Scientist: The target is a phage associated protein from Neisseria, with this sequence: MATNKKPRKKYRPRRLLLSGYGDRAVEFAAKAASNEPLGAADIAAITRPMVRFIVKLKAGEAEHTDFYSSCAAHYLYAGLLAVLKKTPIKADAETELKARLEFDILYEIAADKTPDLLGGMKMRAESRGRWLATGDELKHLDDTLENFRAVLGIASWQHYIQAFKETEPVLNAEIHKQNRIFYAKQKEAA

The starting minibinder is: MTLIEVLEQNPHSFLSIVMLREIGADNPELRERAKVILKKVAEENPEAREQVEEVLKEFEKLEQ

Predicted complex (target, then binder):
């Protein structure tokens, strides 16, 4: 049987080439198993909740939803670090040791210090009726954002998808509870 | 884009809504896909309904 698998130079829109039913499921499965790196647009979308919160904090415009969207991104970052800590590193022994120490330090910050910082901000916002950050808190959030970008830059889709799946259940009960309380209060004020 | 494909396969609650908001805000060509997924999230997760409605209103304003 002759094969006809060679693509030609003739351009076609991707939708036409992938008109088969179920093509997206095949792409997802390939992505989920893939060592392919994340694209810049995907990294920007993944990190934007942190950017938005920082910008709105500096402008004095931060709101409840900005805070909790940023919390979700911080949980995802900690989850991604947990995945990367378990991943074999193919390098010489000295480089591997340095990388593991760095992931351990970043994870300790993301899983311990950052939640304490965010919890403190939440308590003050509840007391004061608005979201404010100290200079030290803003620096911590800026540093975390830069580290998250760097970690995403070395991660694969396999790492991200695993982190996403492990993070979502952790977020659901607590953040939905906080949002439900918030929206109920908005209805009462109306 | 490939992030939206992940979200199509896992229309879970809060994390998905956060990511779909950012995708739809910055990518008009993906906004209709993001809306479809958001509606599925709200349908399957009643506790997320109000958050989804706010994101959909935000998208409507961007289209005006």
């Amino acid at each position: 049987m002759a094969t006809n698998k060679k693509p030609r130079k003739k351009y076609r829109p991707r939708r036409l080439l992938l008109s088969g039913y179920g093509d997206r499921a095949v792409e997802f499965a390939a992505k989920a198993a893939s060592n392919e790196p994340l694209g810049a647009a995907d990294i920007a979308a993944i990190t934007r909740p942190m950017v938005r919160f920082i910008v709105k904090l500096k402008a004095g415009e931060a709101e409840h939803t900005d805070f909790y969207s940023s919390c979700a991104a911080h949980y995802l970052y900690a989850g991604l670090l947990a995945v990367l800590k378990k991943t074999p590193i193919k390098a010489d022994a000295e480089t591997e040791l340095k990388a593991r120490l760095e992931f351990d330090i970043l994870y300790e910050i993301a899983a311990d210090k950052t939640p304490d910082l965010l919890g403190g901000m939440k308590m003050r916002a509840e007391s004061r009726g608005r979201w404010l950050a100290t200079g030290d808190e803003l620096k911590h959030l800026d540093d975390t954002l830069e580290n998250f970008r760097a970690v995403l830059g070395i991660a694969s889709w396999q790492h991200y998808i695993q982190a996403f799946k492990e993070t979502e259940p952790v977020l659901n009960a607590e953040i939905h509870k906080q949002n439900r309380i918030f929206y109920a209060k908005q209805k009462e004020a109306a | 884009m490939t992030l939206i494909e992940v979200l199509e396969q896992n229309p879970h609650s809060f994390l998905s809504i956060v990511m779909l908001r950012e995708i739809g805000a910055d990518n008009p060509e993906l906004r209709e896909r993001a809306k479809v997924i958001l509606k599925k999230v709200a349908e399957e997760n009643p506790e997320a309904r109000e958050q989804v409605e706010e994101v959909l209103k935000e998208f409507e304003k961007l289209e005006q």

Colleague: Every structure, and whether binding goes up or down, is a computational prediction that no measurement has checked.

Scientist: What does Ser13Met/Glu22Thr/Arg33Gln do to the binder?

Colleague: Ser13 hydrogen-bonds to target Glu168, Asn172 and His176, Glu22 forms salt bridges with target Arg48 and Arg52, and Arg33 has no stable contact. The candidate ranks worse than the start. It cannot be placed reliably, so lost polar bonds are only a possible cause.

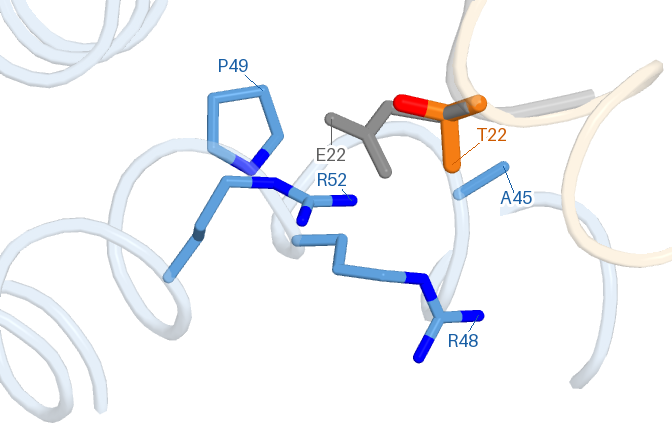
Glu22Thr overlaid on the earlier pose near target Arg48 and Arg52, with the old side chain gray, the new orange and target residues blue. Dashes in these pictures mark polar contacts in a single prediction; the text counts only contacts that most of the models share.

Scientist: And Leu15Arg alone?

Colleague: Leu15, in helix 2, rests against target Phe164 and Leu171. Predicted binding is weaker. No dependable pose emerges, but burying a charge in that hydrophobic patch is probably costly.

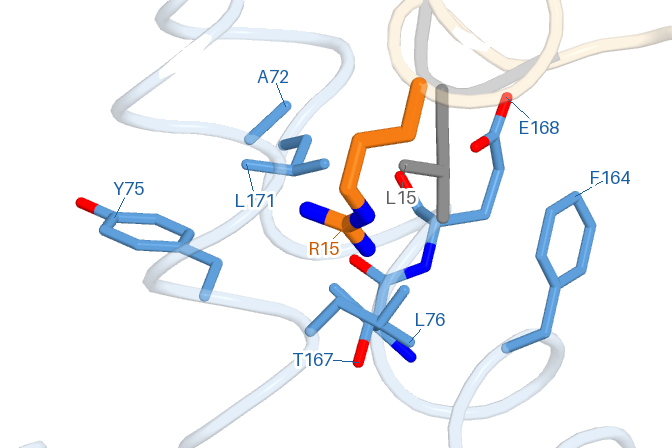
Leu15Arg overlaid on the earlier pose near target Phe164 and Leu171.

Scientist: What about His12Asn?

Colleague: His12, in the loop before helix 2, lies against target Glu168. This scores far above the start and becomes the running best. Asn12 only grazes that glutamate, so contacts don't explain the gain; asparagine may suit the loop's shape.

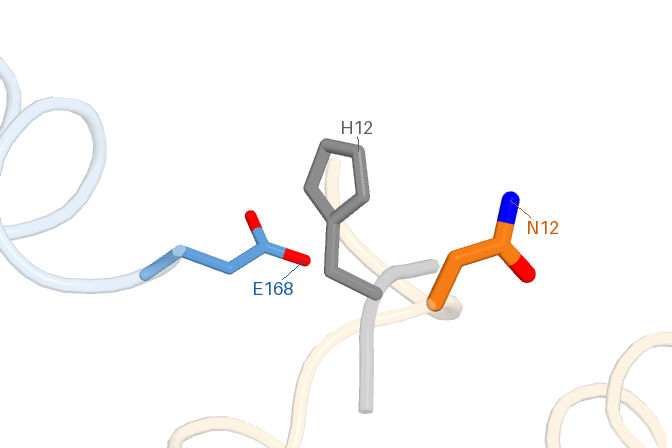
His12Asn beside target Glu168.

Scientist: How does adding Met1Gln/Ser13Lys/Met19Phe go?

Colleague: Met1 touches target Trp157, Ser13 target Glu168, and Met19 target Ile46. The candidate ranks far worse. Phe19 additionally reaches target Pro49, Leu76 and Phe164, while Gln1 keeps just a backbone hydrogen bond. The ring may crowd the interface, or the lost methionine packing may matter.

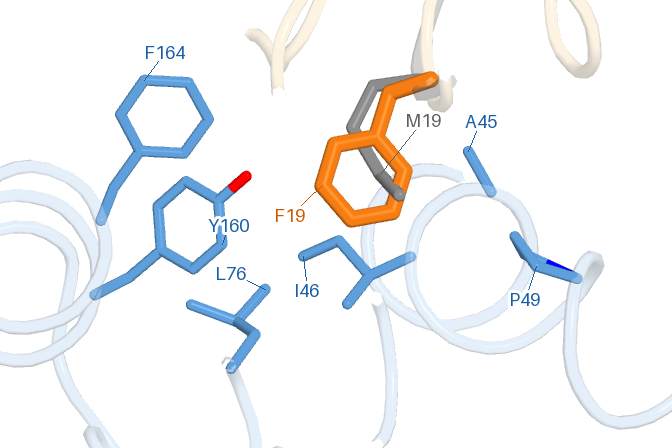
Met19Phe among target Ile46, Pro49, Leu76 and Phe164.

Scientist: And Gln9Glu?

Colleague: Gln9, in helix 1, contacts target Arg24 and Phe28. The mutation scores below the running best. Glu9 keeps only the phenylalanine contact, perhaps paying for a charge that finds no salt bridge.

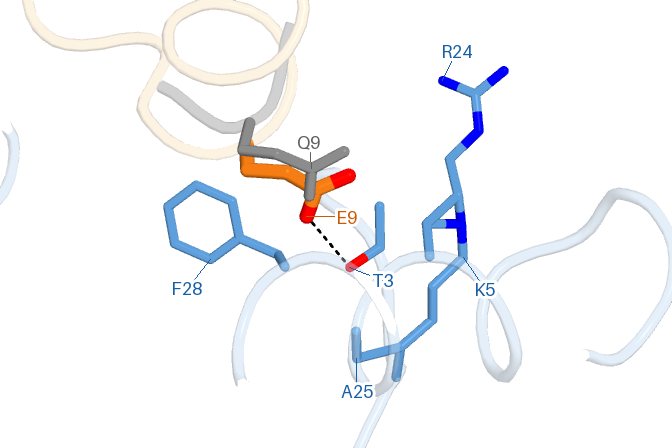
Gln9Glu near target Arg24 and Phe28.

Scientist: What happens with Asn10Tyr/Phe14Tyr/Glu50Pro?

Colleague: Asn10 touches target Phe164; Phe14 meets target Ala72, Ile175 and His176; Glu50 lies on target Tyr183. Predicted binding is stronger, and all three carry forward. Tyr10 spreads across target Phe28, Ile161, Phe164 and Lys165. Tyr14 hydrogen-bonds to target Asn179 and the Ser69 backbone, while Pro50 keeps the old contact. Either tyrosine could help, through wider nonpolar burial or added hydrogen bonds, but neither is isolated.

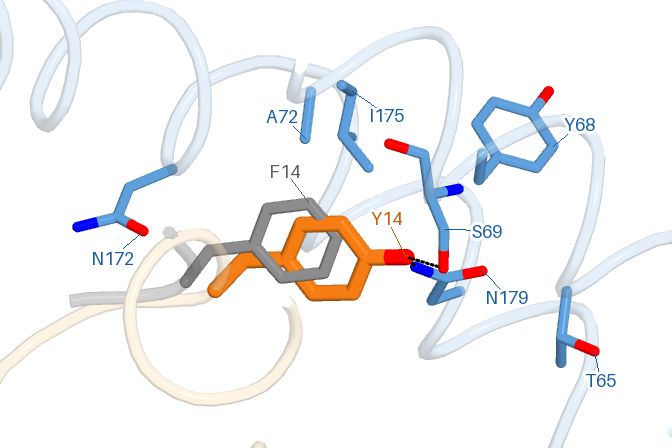
Phe14Tyr among target Tyr68, Ser69, Ile175 and Asn179.

Scientist: How about Leu3Ile/Glu5Asp/Gln51Thr?

Colleague: Leu3 nestles among target Asp42, Ile46, Trp157 and Tyr160; Glu5 brushes target Phe28 and Lys31; Gln51 meets target Asn179 and Tyr183. This ranks worse. Ile3 keeps its partners and Thr51 hydrogen-bonds to target Asn179, but Asp5 approaches target Glu27. That repulsion may contribute, as may binder Met1 leaving target Phe28, Lys31 and Ala32.

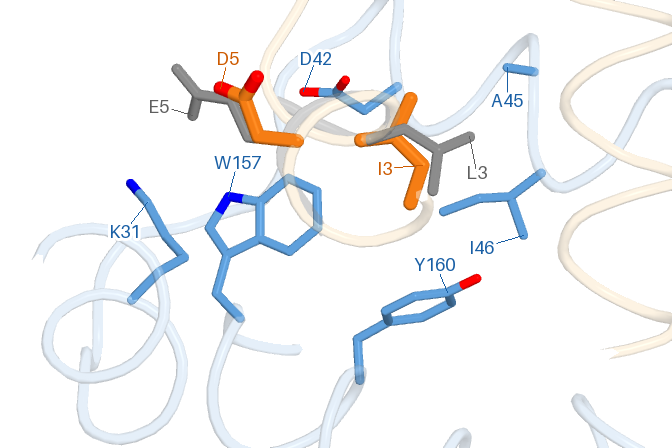
Leu3Ile/Glu5Asp near target Lys31, Asp42, Ile46 and Trp157.

Scientist: And Tyr10His/Gln51Ala?

Colleague: Tyr10 spans target Phe28 and Phe164, and Gln51, in helix 4, leans on target Asn179 and Tyr183. The pair scores below the running best. His10 loses both phenylalanines and Ala51 hardly reaches its partners, suggesting that the smaller side chains bury too little surface.

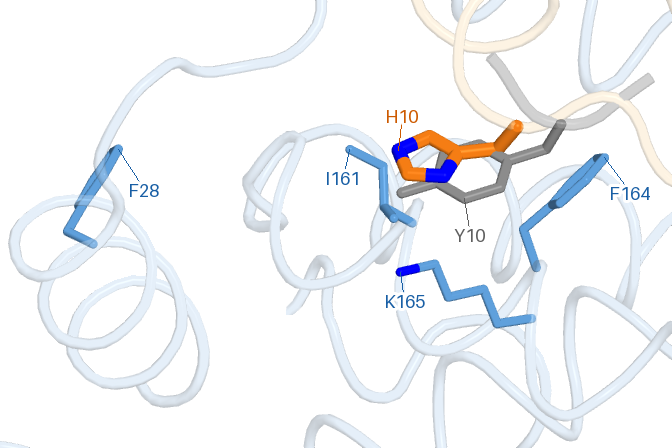
Tyr10His among target Phe28, Ile161, Phe164 and Lys165.

Scientist: What does Tyr10Ser/Glu22Gln/Gln51Val give?

Colleague: Tyr10 and Gln51 start with those same contacts, and Glu22 pairs with target Arg52. Predicted binding is far weaker, with no trustworthy placement. Removing both an aromatic ring and a salt bridge is a plausible cause.

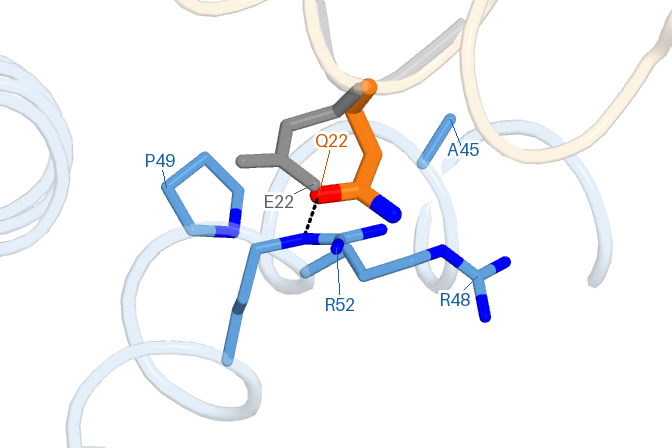
Glu22Gln near target Arg48, Pro49 and Arg52.

Scientist: And Thr2Asn/Leu3Ser?

Colleague: Thr2 skims target Asp42 and Trp157, while Leu3 sits against target Ile46, Trp157 and Tyr160. The candidate ranks far worse. Its pose is uncertain, but a small, polar serine probably leaves that hydrophobic surface uncovered.

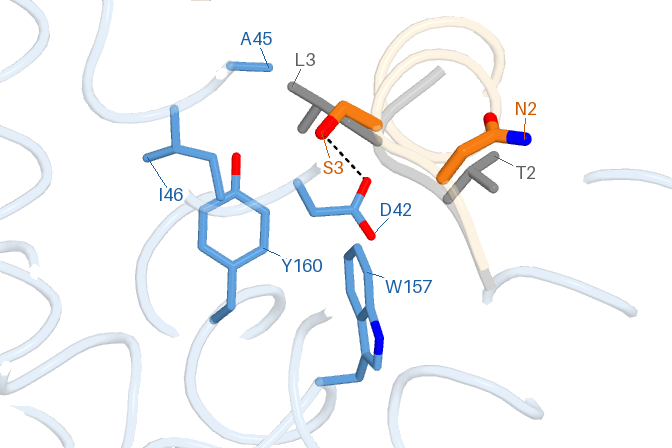
Thr2Asn/Leu3Ser near target Asp42, Ile46, Trp157 and Tyr160.

Scientist: How about Gln9Glu/Arg21Tyr/Ala48Leu?

Colleague: Gln9 touches target Phe28, Arg21 sits close to the like-charged target Arg52, and Ala48 just reaches target His176. This ranks better and becomes the running best. Glu9 keeps its contact, Tyr21 only brushes the arginine, and Leu48 settles against target Ile175. Since Gln9Glu alone ranks worse in an earlier background, relieved repulsion or the leucine's packing seems the likelier benefit.

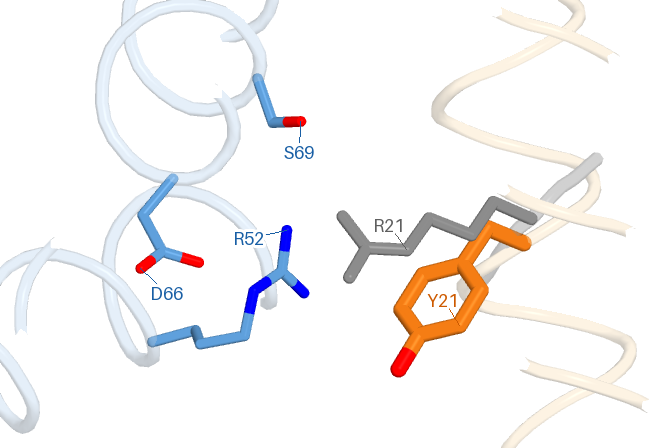
Arg21Tyr near target Arg52, Asp66 and Ser69.

Scientist: What about Ser13Leu/Glu22Tyr?

Colleague: Ser13 contacts target Glu168, and Glu22 lies along target Ala45, Arg48 and Pro49 while pairing with Arg52. It scores far below the running best. No clear binding arrangement emerges; tyrosine's inability to complement the arginines' charge may be responsible.

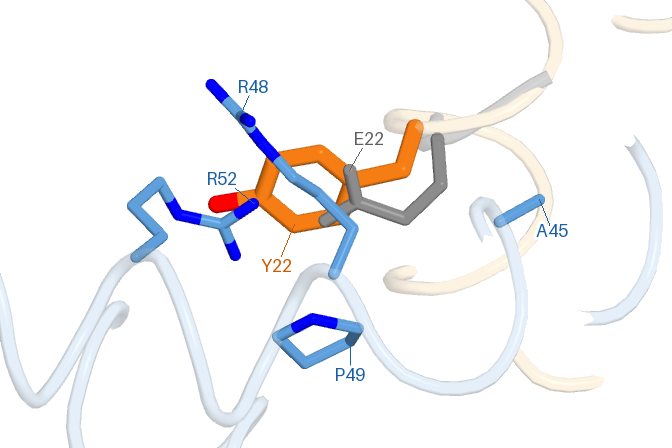
Glu22Tyr overlaid on the earlier pose near target Arg48 and Arg52.

Scientist: And Glu9Gln/Gln51Leu/Glu54Lys?

Colleague: Glu9 touches target Phe28, Gln51 hydrogen-bonds to target Asn179, and Glu54 meets target Thr65. Predicted binding is much weaker, and the pose is unresolved. Earlier designs accommodate Gln9, so suspicion falls on helix 4, with its lost amide and reversed charge.

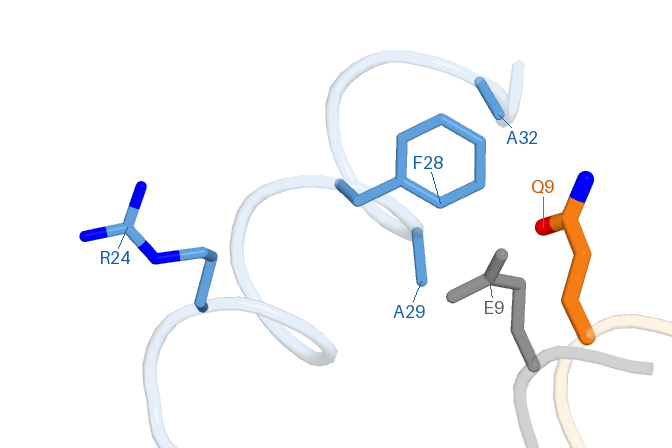
Glu9Gln near target Arg24 and Phe28.

Scientist: What happens with Asn12Glu/Tyr14Arg/Val18Ile?

Colleague: Asn12 makes a backbone hydrogen bond with target Asn172; Tyr14 fits against target Tyr68, Ala72 and Ile175; Val18 touches target Pro49 and Ser69. This ranks far worse. Without a reliable model the cause is unclear, though arginine seems a poor substitute for a ring on that largely nonpolar surface.

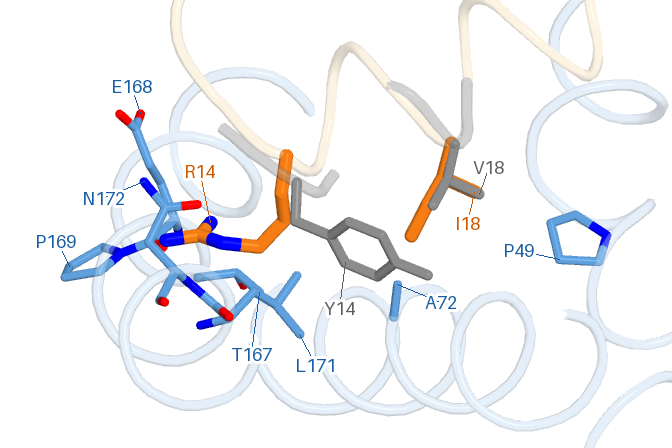
Tyr14Arg/Val18Ile overlaid on the earlier pose near target Pro49, Ala72 and Asn172.

Scientist: And Glu8Ser/Leu15Met/Leu48Phe?

Colleague: Glu8 has no consistent partner; Leu15 is tucked among target Ala72, Leu76, Phe164 and Leu171; Leu48 touches target Ile175. The candidate scores far below the running best and cannot be positioned with confidence. Both leucine replacements remain hydrophobic, so shape may matter too.

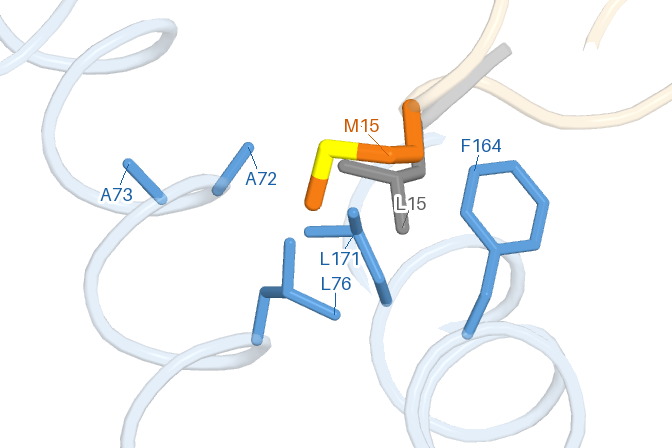
Leu15Met among target Ala72, Leu76, Phe164 and Leu171.

Scientist: What does Ile23Ala/Lys57Arg do?

Colleague: Ile23 grazes target Ala45, and Lys57 makes no lasting contact. Predicted binding is stronger, making this the running best. Ala23 still grazes that alanine and Arg57 finds no partner. Packing shifts around binder Leu3 and Leu15, but the contacts offer no clear explanation.

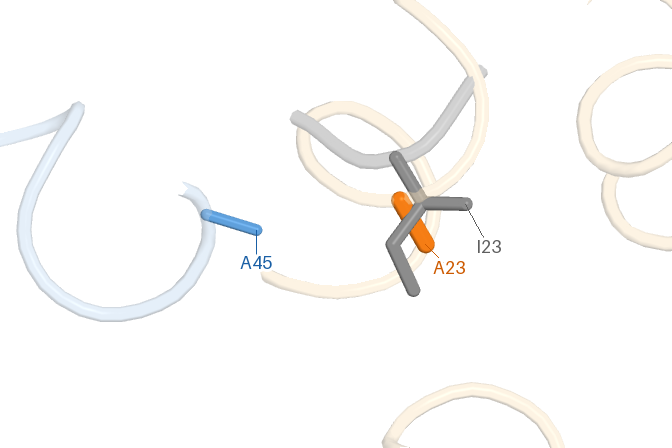
Ile23Ala beside target Ala45.

Scientist: How about Tyr14Glu/Glu22Trp/Glu47Asp?

Colleague: Tyr14 rests on target Tyr68, Ala72 and Ile175; Glu22 bridges target Arg48 and Arg52; Glu47 contacts target His176 and Asn179. It ranks far worse, with no credible pose. Charge replaces a packed ring and a ring replaces a paired charge, and either could be costly.

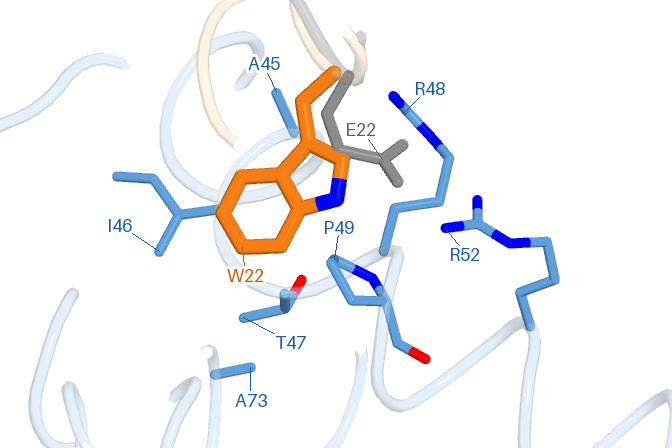
Glu22Trp overlaid on the earlier pose near target Arg48, Pro49 and Arg52.

Scientist: And Tyr10Ser/Asn12His?

Colleague: Tyr10 covers target Phe28, Ile161, Phe164 and Lys165, and Asn12 lightly touches target Glu168 and Asn172. Predicted binding is far weaker. Ser10 retains only target Phe164, His12 has no stable contact, and binder Glu5 loses its salt bridge to target Lys31. Lost aromatic packing probably hurts, as may undoing the favorable His12Asn.

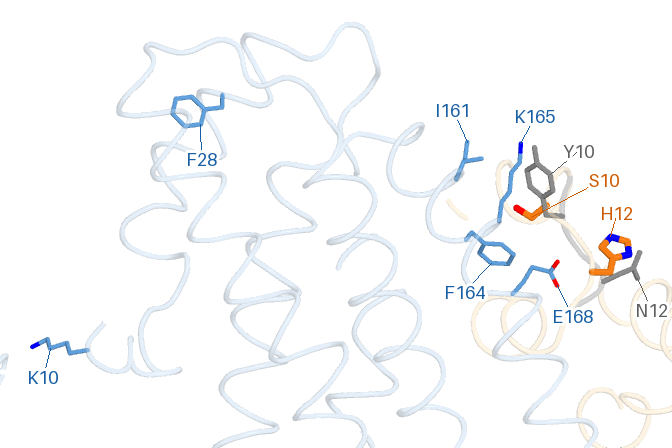
Tyr10Ser/Asn12His near target Phe28, Ile161, Phe164 and Glu168.

Scientist: Which design is best overall?

Colleague: The one carrying Gln9Glu/Asn10Tyr/His12Asn/Phe14Tyr/Arg21Tyr/Ile23Ala/Ala48Leu/Glu50Pro/Lys57Arg. It ranks far better than the start, and its interface is confidently predicted.

Its sequence is: MTLIEVLEEYPNSYLSIVMLYEAGADNPELRERAKVILKKVAEENPELRPQVEEVLREFEKLEQ

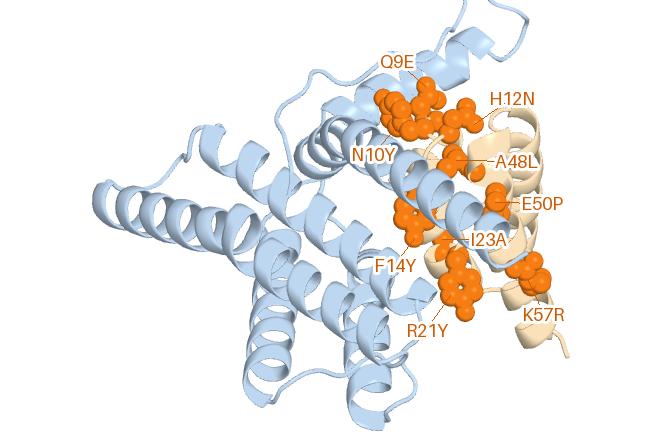
The whole final complex, with the target pale blue, the binder pale orange and side chains that differ from the start as orange spheres.

Scientist: So what does this target want from a binder?

Colleague: The predictions favor well-fitted hydrophobic side chains: binder Leu3 against target Ile46 and Tyr160, and binder Leu15 against target Phe164 and Leu171. They favor tyrosines at binder position 10, spanning target Phe28 and Phe164, and position 14, against target Tyr68, Ala72 and Ile175. Between these, asparagine at 12 is the only gain traced to a single mutation.

Around that core, they favor binder Glu22 facing target Arg48 and Arg52, possibly a neutral neighbor at 21, and binder Gln51 hydrogen-bonding to target Asn179. Every candidate replacing Glu22 or Gln51 ranks worse, though always with other mutations present. The predictions argue against charge at binder position 15 and, more tentatively, against charge at 14, smaller polar residues at 3 or 10, and extra bulk at 19, where additional contacts come without a better rank.